# Side-chain swaps in a minibinder against D,D-heptose 1,7-bisphosphate phosphatase

The target is D,D-heptose 1,7-bisphosphate phosphatase from a hydrothermal vent metagenome.

Target sequence: MVATRAVVYLDRDGTINHDPGYLSNPDDVVLLEGAAKAIKTLNDSGIKAIVISNQSAIGRGYFTERELFAVNARVSEIIKDGGGALDAIYYCPHRPDAGCGCRKPRTGLIEQAAAEHHLEGLPAYFVGDKVSDMGAARGAGAKAVMVLTGYGSEELKKLDSQPDFVARDLTVAVSWIINDLDGEGKGCGT

Starting binder: MEEEFNSEERKAAEEAIKKVKKKAKNVEILDVELSSDGEDEYIFYIQARHKKGKGWSIFLEATIKK

Computed backbone of the complex, before any changes:
């Protein structure tokens, strides 16, 4: 059994795959360049890769959970073809005004994932392209990594506080995370 | 929703469901799909609903050795 070093929480749309708005057809899934390999790097480094996604299109009635199942299966398949694997995908199906605890920037999905995967006390990062991802990171005590893919460049301008890191894409984000983890192990207090 | 599985696949699917329910207690299984029938293993995708609060869902991959 390989001990888990850390967890990286990931947005899906705009971080892993291109965000066309309300992605409901698996034939429309296109991974961002380097995303599958970046996830493989997490896997090889003993780091959990867990998606935390807002999918309000379900609560709005624009597509169904069965359609989302097909999309997530396709995302997972393409990642696997590139040698990587997601540990899980958690998603909130609610309208923005539902008052649920699971829609980012609320932390309900992160809390559930940490409990179910036994991640409490481990170093945690959240990688995403939206303000809500950075809010979820802060609320969960995770380091916030913003990517400039998807909506990241636009959303970065809206932040009240700076992320811990801004990365061009998921490849750069993962490289930074691994270096940050390795630097923690090298600190000697001198 | 059950797909049409042969008896070997159905047995593996039931084992995959048990693995998911062990990890994510108090869930309802929404969908199960055989993703891969490999040389040594089955891989399933499973969607489940957790009823905490207003409810939320999980998508997981489960590997079952032949």

All structures and binding outcomes here are computed predictions, and none was measured.

## 1. I46K

Each mutant was compared with the reference, the best design so far, initially the starting binder. The first swap replaced Ile46, in the binder's second strand, which only grazed the target's Phe69.

Relative to the reference, I46K made the predicted interaction far weaker. The mutant had no reliable bound pose. Since Ile46 contributed so little contact, a charge here may have disturbed the binder's own fold.

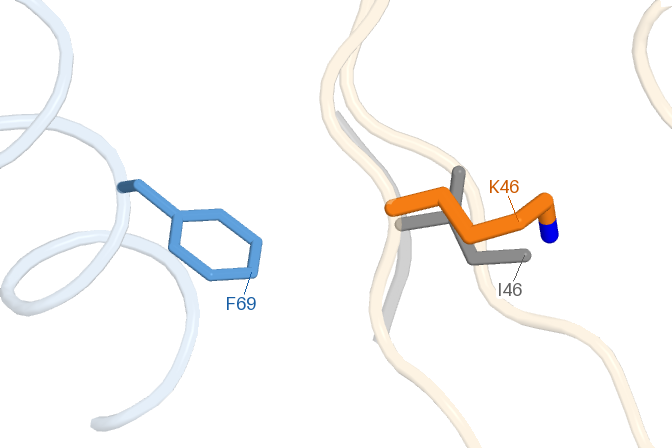
I46K near the target's Phe69, with the old side chain gray, the new one orange and target residues blue. These views use one predicted model apiece and draw its polar contacts as dashes; the text goes by what most predictions agree on, which may be fewer bonds.

## 2. I43F

Ile43, in the same binder strand, lay just within reach of the target's Lys80.

The sequence containing I43F was predicted to bind about as tightly as the reference. The larger ring also only brushed Lys80, apparently finding nothing more to grip.

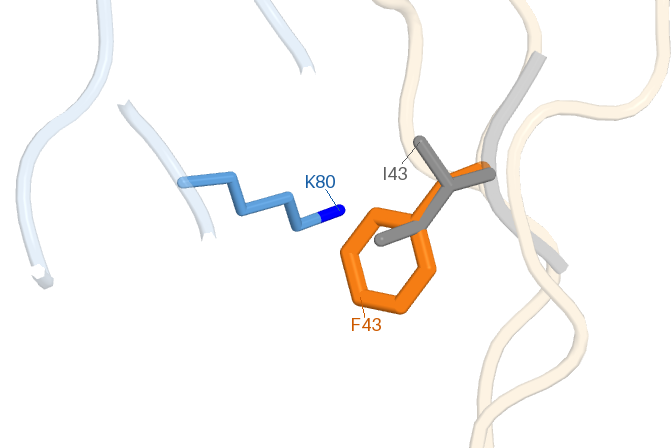
I43F beside the target's Lys80.

## 3. Q47K

The binder's Gln47, also in the second strand, hydrogen-bonded to the target's Glu65 backbone and to Tyr91, and rested against Phe69 and Tyr91.

The Q47K mutant bound far worse in the prediction, and could not be placed with confidence. Glutamine both donates and accepts hydrogen bonds, whereas lysine only donates, and its charge may have been poorly accommodated between aromatic rings.

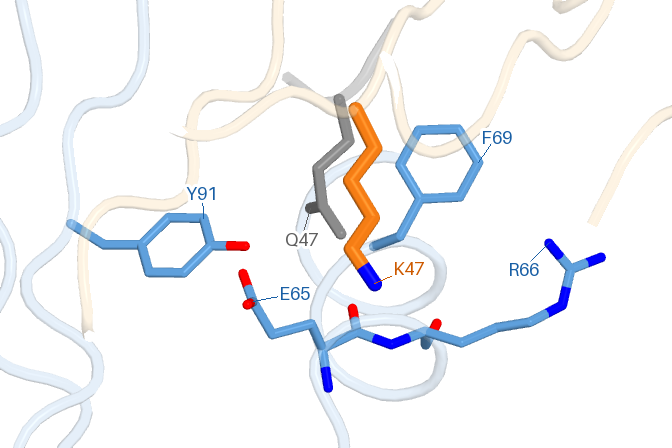
Q47K laid onto the earlier design's pose, with the target's Glu65, Arg66, Phe69 and Tyr91.

## 4. Q47M

This swap replaced the same hydrogen-bonding glutamine with methionine, which is similar in length but nonpolar.

The mutant's predicted grip on the target loosened. Met47 lay against the target's Glu65 and Phe69, but the hydrogen bonds and the Tyr91 contact disappeared, and the binder's Lys54 lost touch with the target's Gly99. Both replacements suggested that the amide mattered here.

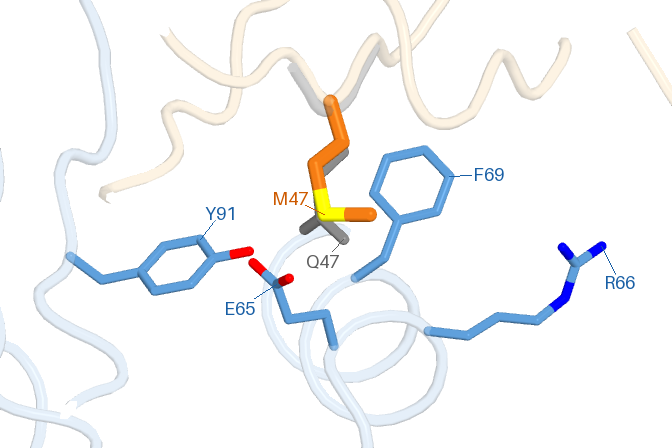
Q47M with the target's Glu65, Arg66, Phe69 and Tyr91.

## 5. I43T

The binder's Ile43, at the fringe of the target's Lys80, became a smaller, polar threonine.

According to the structural model, I43T left binding essentially unaffected. Thr43 kept the same glancing contact. With phenylalanine also tolerated, this position seemed to matter little to the interface.

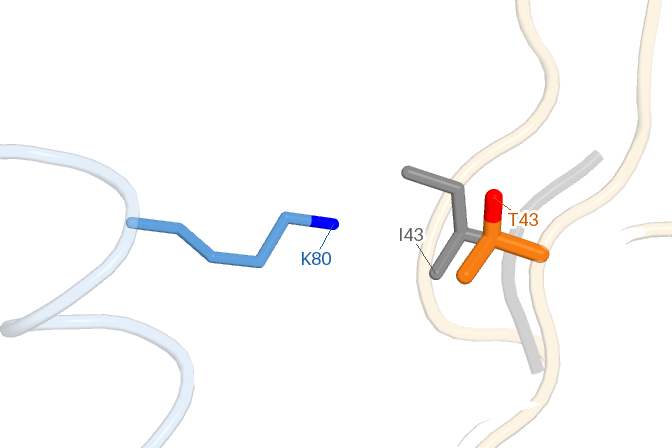
I43T beside the target's Lys80.

## 6. E61M

Glu61, in the binder's third strand, formed a salt bridge with the target's Lys80.

In the E61M mutant, the binder's predicted hold was about the same. Met61 gave up the bridge and merely skimmed the target's Ala85, while the binder's Ser35 and Tyr45 gained hydrogen bonds to the target's Glu77. These may have compensated, or the bridge may have been worth little. The reference kept Glu61.

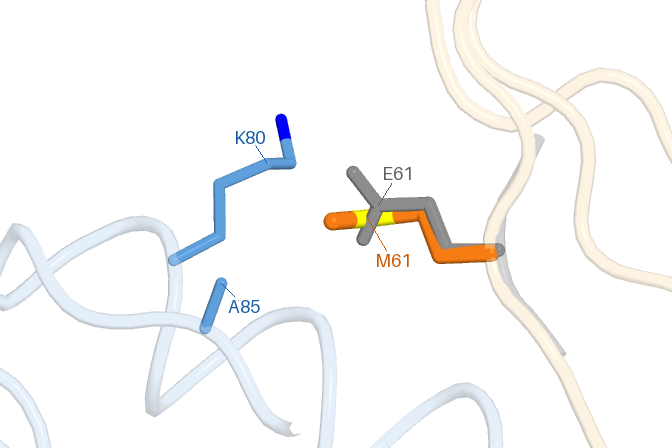
E61M with the target's Lys80 and Ala85.

## 7. F59M

Phe59, in the binder's third strand, nestled against the target's helical Phe69, Asn72 and Ala73. It also touched the target's strand residue Ile89 and paired with its backbone.

Relative to the reference, F59M weakened the predicted interaction. Met59 kept all these partners, although the binder's Gln47 no longer packed against the target's Tyr91. In this setting, a flexible chain may have supported the surrounding contacts less well than a ring.

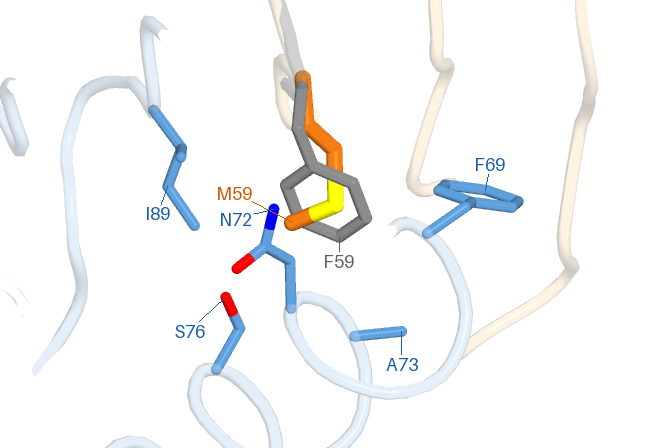
F59M with the target's Phe69, Asn72, Ala73, Ser76 and Ile89.

## 8. F59L

Here leucine replaced the binder's Phe59, between the target's helix and Ile89.

The sequence containing F59L was predicted to bind far more loosely. Leu59 retained the same partners, and the binder's Ser57 gained a hydrogen bond to the target's Tyr91. However, Gln47 lost its packing on Tyr91, and the binder's Lys54 left the target's Ala98 and Gly99. The shorter, branched side chain perhaps seated the binder differently, though the contacts did not fully explain so large a drop.

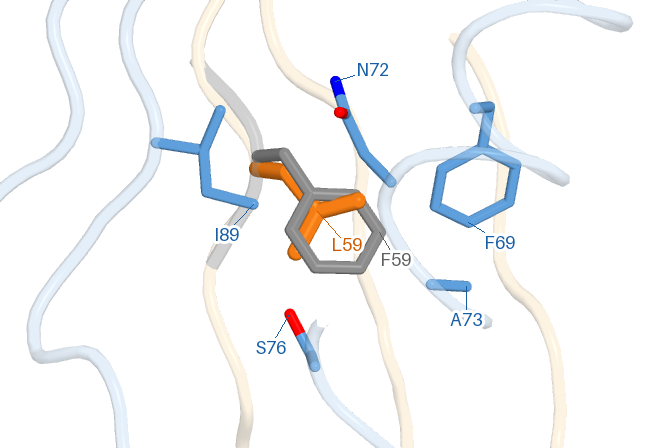
F59L with the target's Phe69, Asn72, Ala73, Ser76 and Ile89.

## 9. W56M

Trp56, in the binder loop before the third strand, leaned on the target's Cys102, Leu109 and Gln112.

The W56M mutant bound better in the prediction and became the reference. Met56 kept those contacts and also reached the target's Gly108, suggesting that a slim, flexible chain fitted this spot better than a broad, rigid ring. The gain came despite the binder's Glu33 now lying near the target's like-charged Glu77.

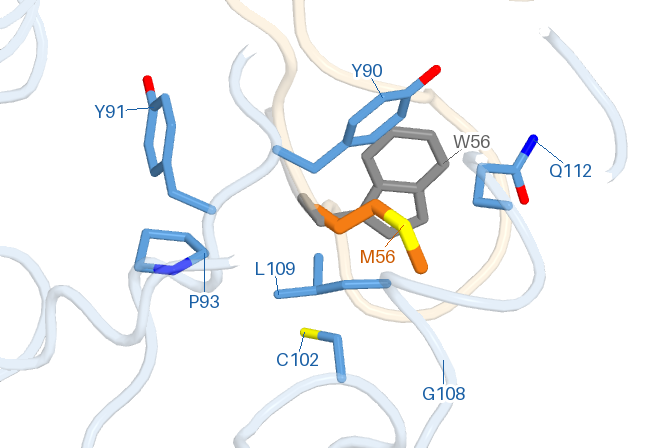
W56M with the target's Tyr90, Tyr91, Pro93, Cys102, Gly108, Leu109 and Gln112.

## 10. S57G

Ser57, at the start of the binder's third strand, hydrogen-bonded to the target's Glu65, touched Tyr91 and paired with the Tyr91 backbone.

The mutant's predicted grip tightened, so S57G joined W56M in the reference. Gly57 kept only the backbone pairing, while the binder's Arg49 gained contact with the target's Pro93. Removing the side chain may have let the surfaces settle together, outweighing the lost hydrogen bond.

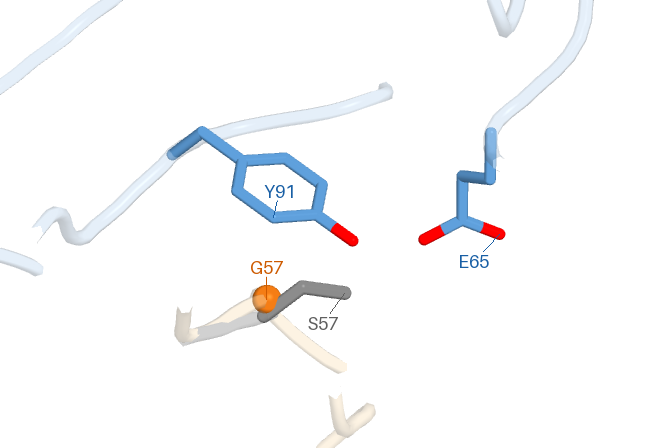
S57G with the target's Glu65 and Tyr91.

## 11. F59M

The binder's Phe59, still against the target's Phe69, Asn72, Ala73 and Ile89, was again swapped for methionine, now alongside Met56 and Gly57.

According to the structural model, F59M left binding about the same, and the reference kept Phe59. Met59 preserved the packing and backbone pairing, this time with no losses elsewhere. The nearby swaps may have made the site more forgiving: a swap's effect can depend on the sequence around it.

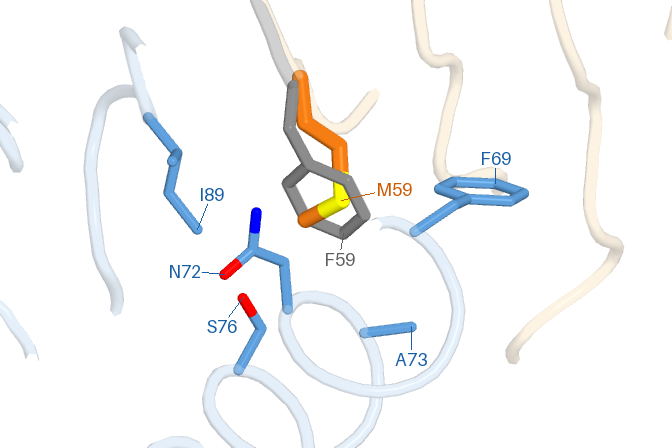
F59M with the target's Phe69, Asn72, Ala73, Ser76 and Ile89.

## 12. K25E

Lys25, in a binder loop, had only marginal contact with the target's Glu116.

In the K25E mutant, the predicted hold was essentially unchanged. Glu25 stayed equally peripheral, probably too far out for the charge reversal to matter.

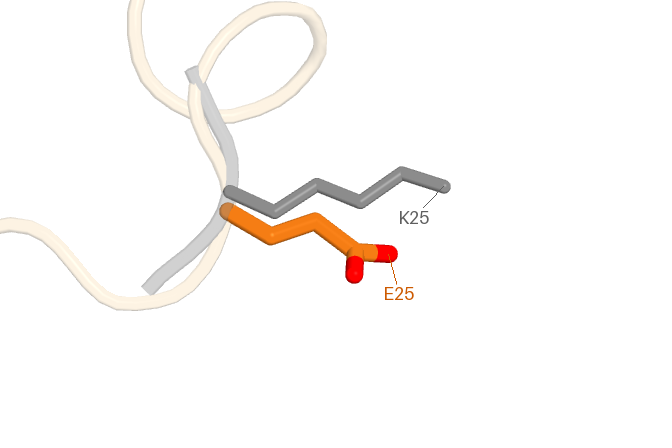
K25E, with no target residue close enough to be drawn.

## 13. D31M

Asp31, in the binder's first strand, made a salt bridge with the target's Arg66 and touched Phe69.

Relative to the reference, D31M made the predicted interaction neither stronger nor weaker. Met31 lay against both residues, and the binder's Gln47 gained a hydrogen bond to the target's Glu65. These contacts plausibly offset the lost bridge.

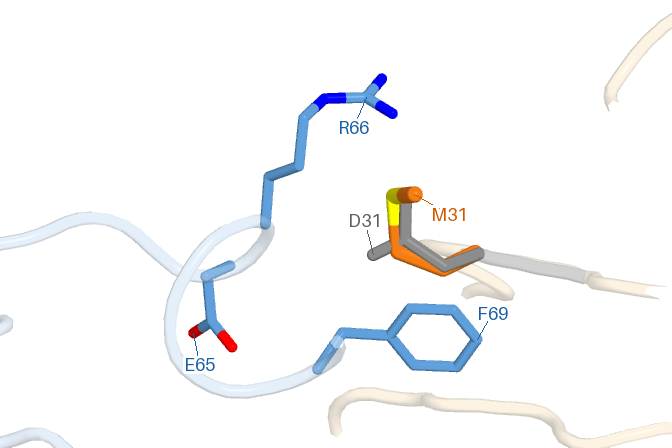
D31M with the target's Glu65, Arg66 and Phe69.

## 14. Y45F

Tyr45, in the binder's second strand, covered Phe69, Ala73 and Ser76 on the target's helix.

The sequence containing Y45F was predicted to bind with much the same tightness. Phe45 kept these contacts and added the target's Glu77. The ring appeared to do the work, with the hydroxyl dispensable.

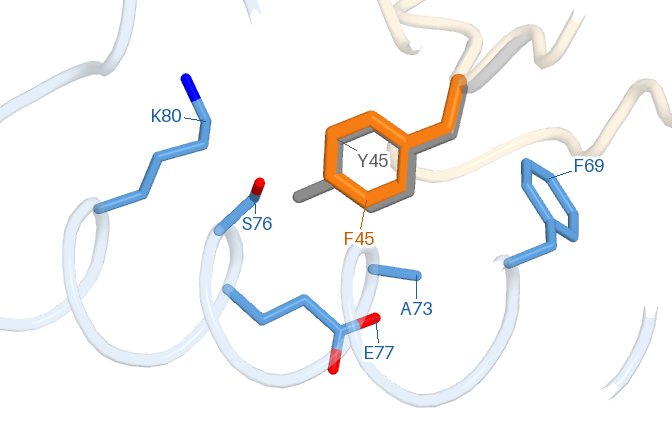
Y45F with the target's Phe69, Ala73, Ser76, Glu77 and Lys80.

## 15. D31E

This swap lengthened the binder's Asp31, which bridged to the target's Arg66 and touched Phe69, while keeping its charge.

The D31E mutant bound about the same in the prediction. Glu31 kept the bridge and the Phe69 contact, and also packed against Arg66. As aspartate, glutamate and methionine fared alike, neither charge nor length seemed decisive here.

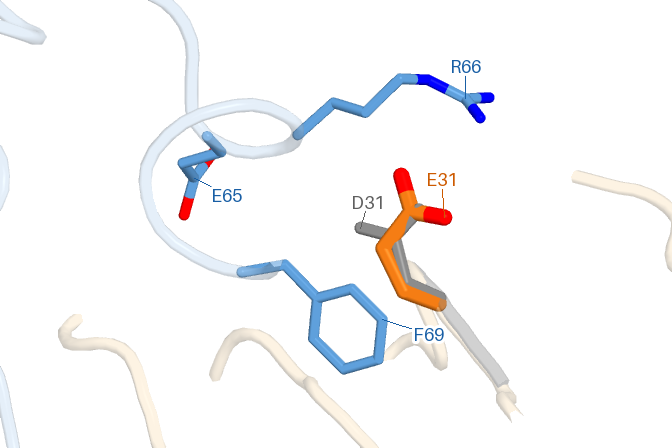
D31E with the target's Glu65, Arg66 and Phe69.

## What this target wants from a binder

The best design carried W56M and S57G. It was predicted to bind far better than the starting binder, with a confidently modelled interface.

Final binder: MEEEFNSEERKAAEEAIKKVKKKAKNVEILDVELSSDGEDEYIFYIQARHKKGKGMGIFLEATIKK

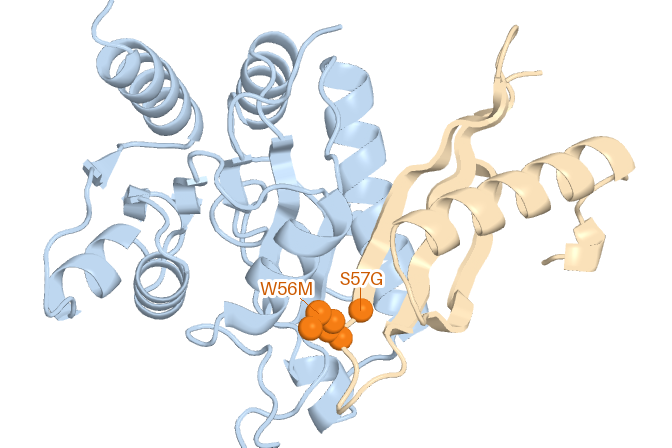
The final complex, with the target pale blue, the binder pale orange and the changed side chains as orange spheres.

The predictions favor a binder strand that pairs, through positions 57 and 59, with the backbone of the target's Tyr91 and Ile89. Around this pairing, they favor less bulk at 56 and 57: methionine against the target's Cys102, Gly108, Leu109 and Gln112, followed by glycine.

On the target's helix around Phe69 and Ala73, they favor phenylalanine at binder position 59, with methionine matching it only once Met56 and Gly57 were present. Either tyrosine or phenylalanine served at 45. Position 47 did best with glutamine, whose amide reached the target's Glu65 backbone. The binder's Arg49 bridged to Glu65 and its Lys54 lay along the target's His94 loop, but neither was varied.

The swaps to avoid, by these predictions, are lysine at 46, lysine or methionine at 47, and leucine at 59. Binder positions 25, 31, 43 and 61 tolerated the replacements tried, even those that removed a salt bridge, but none offered a predicted gain.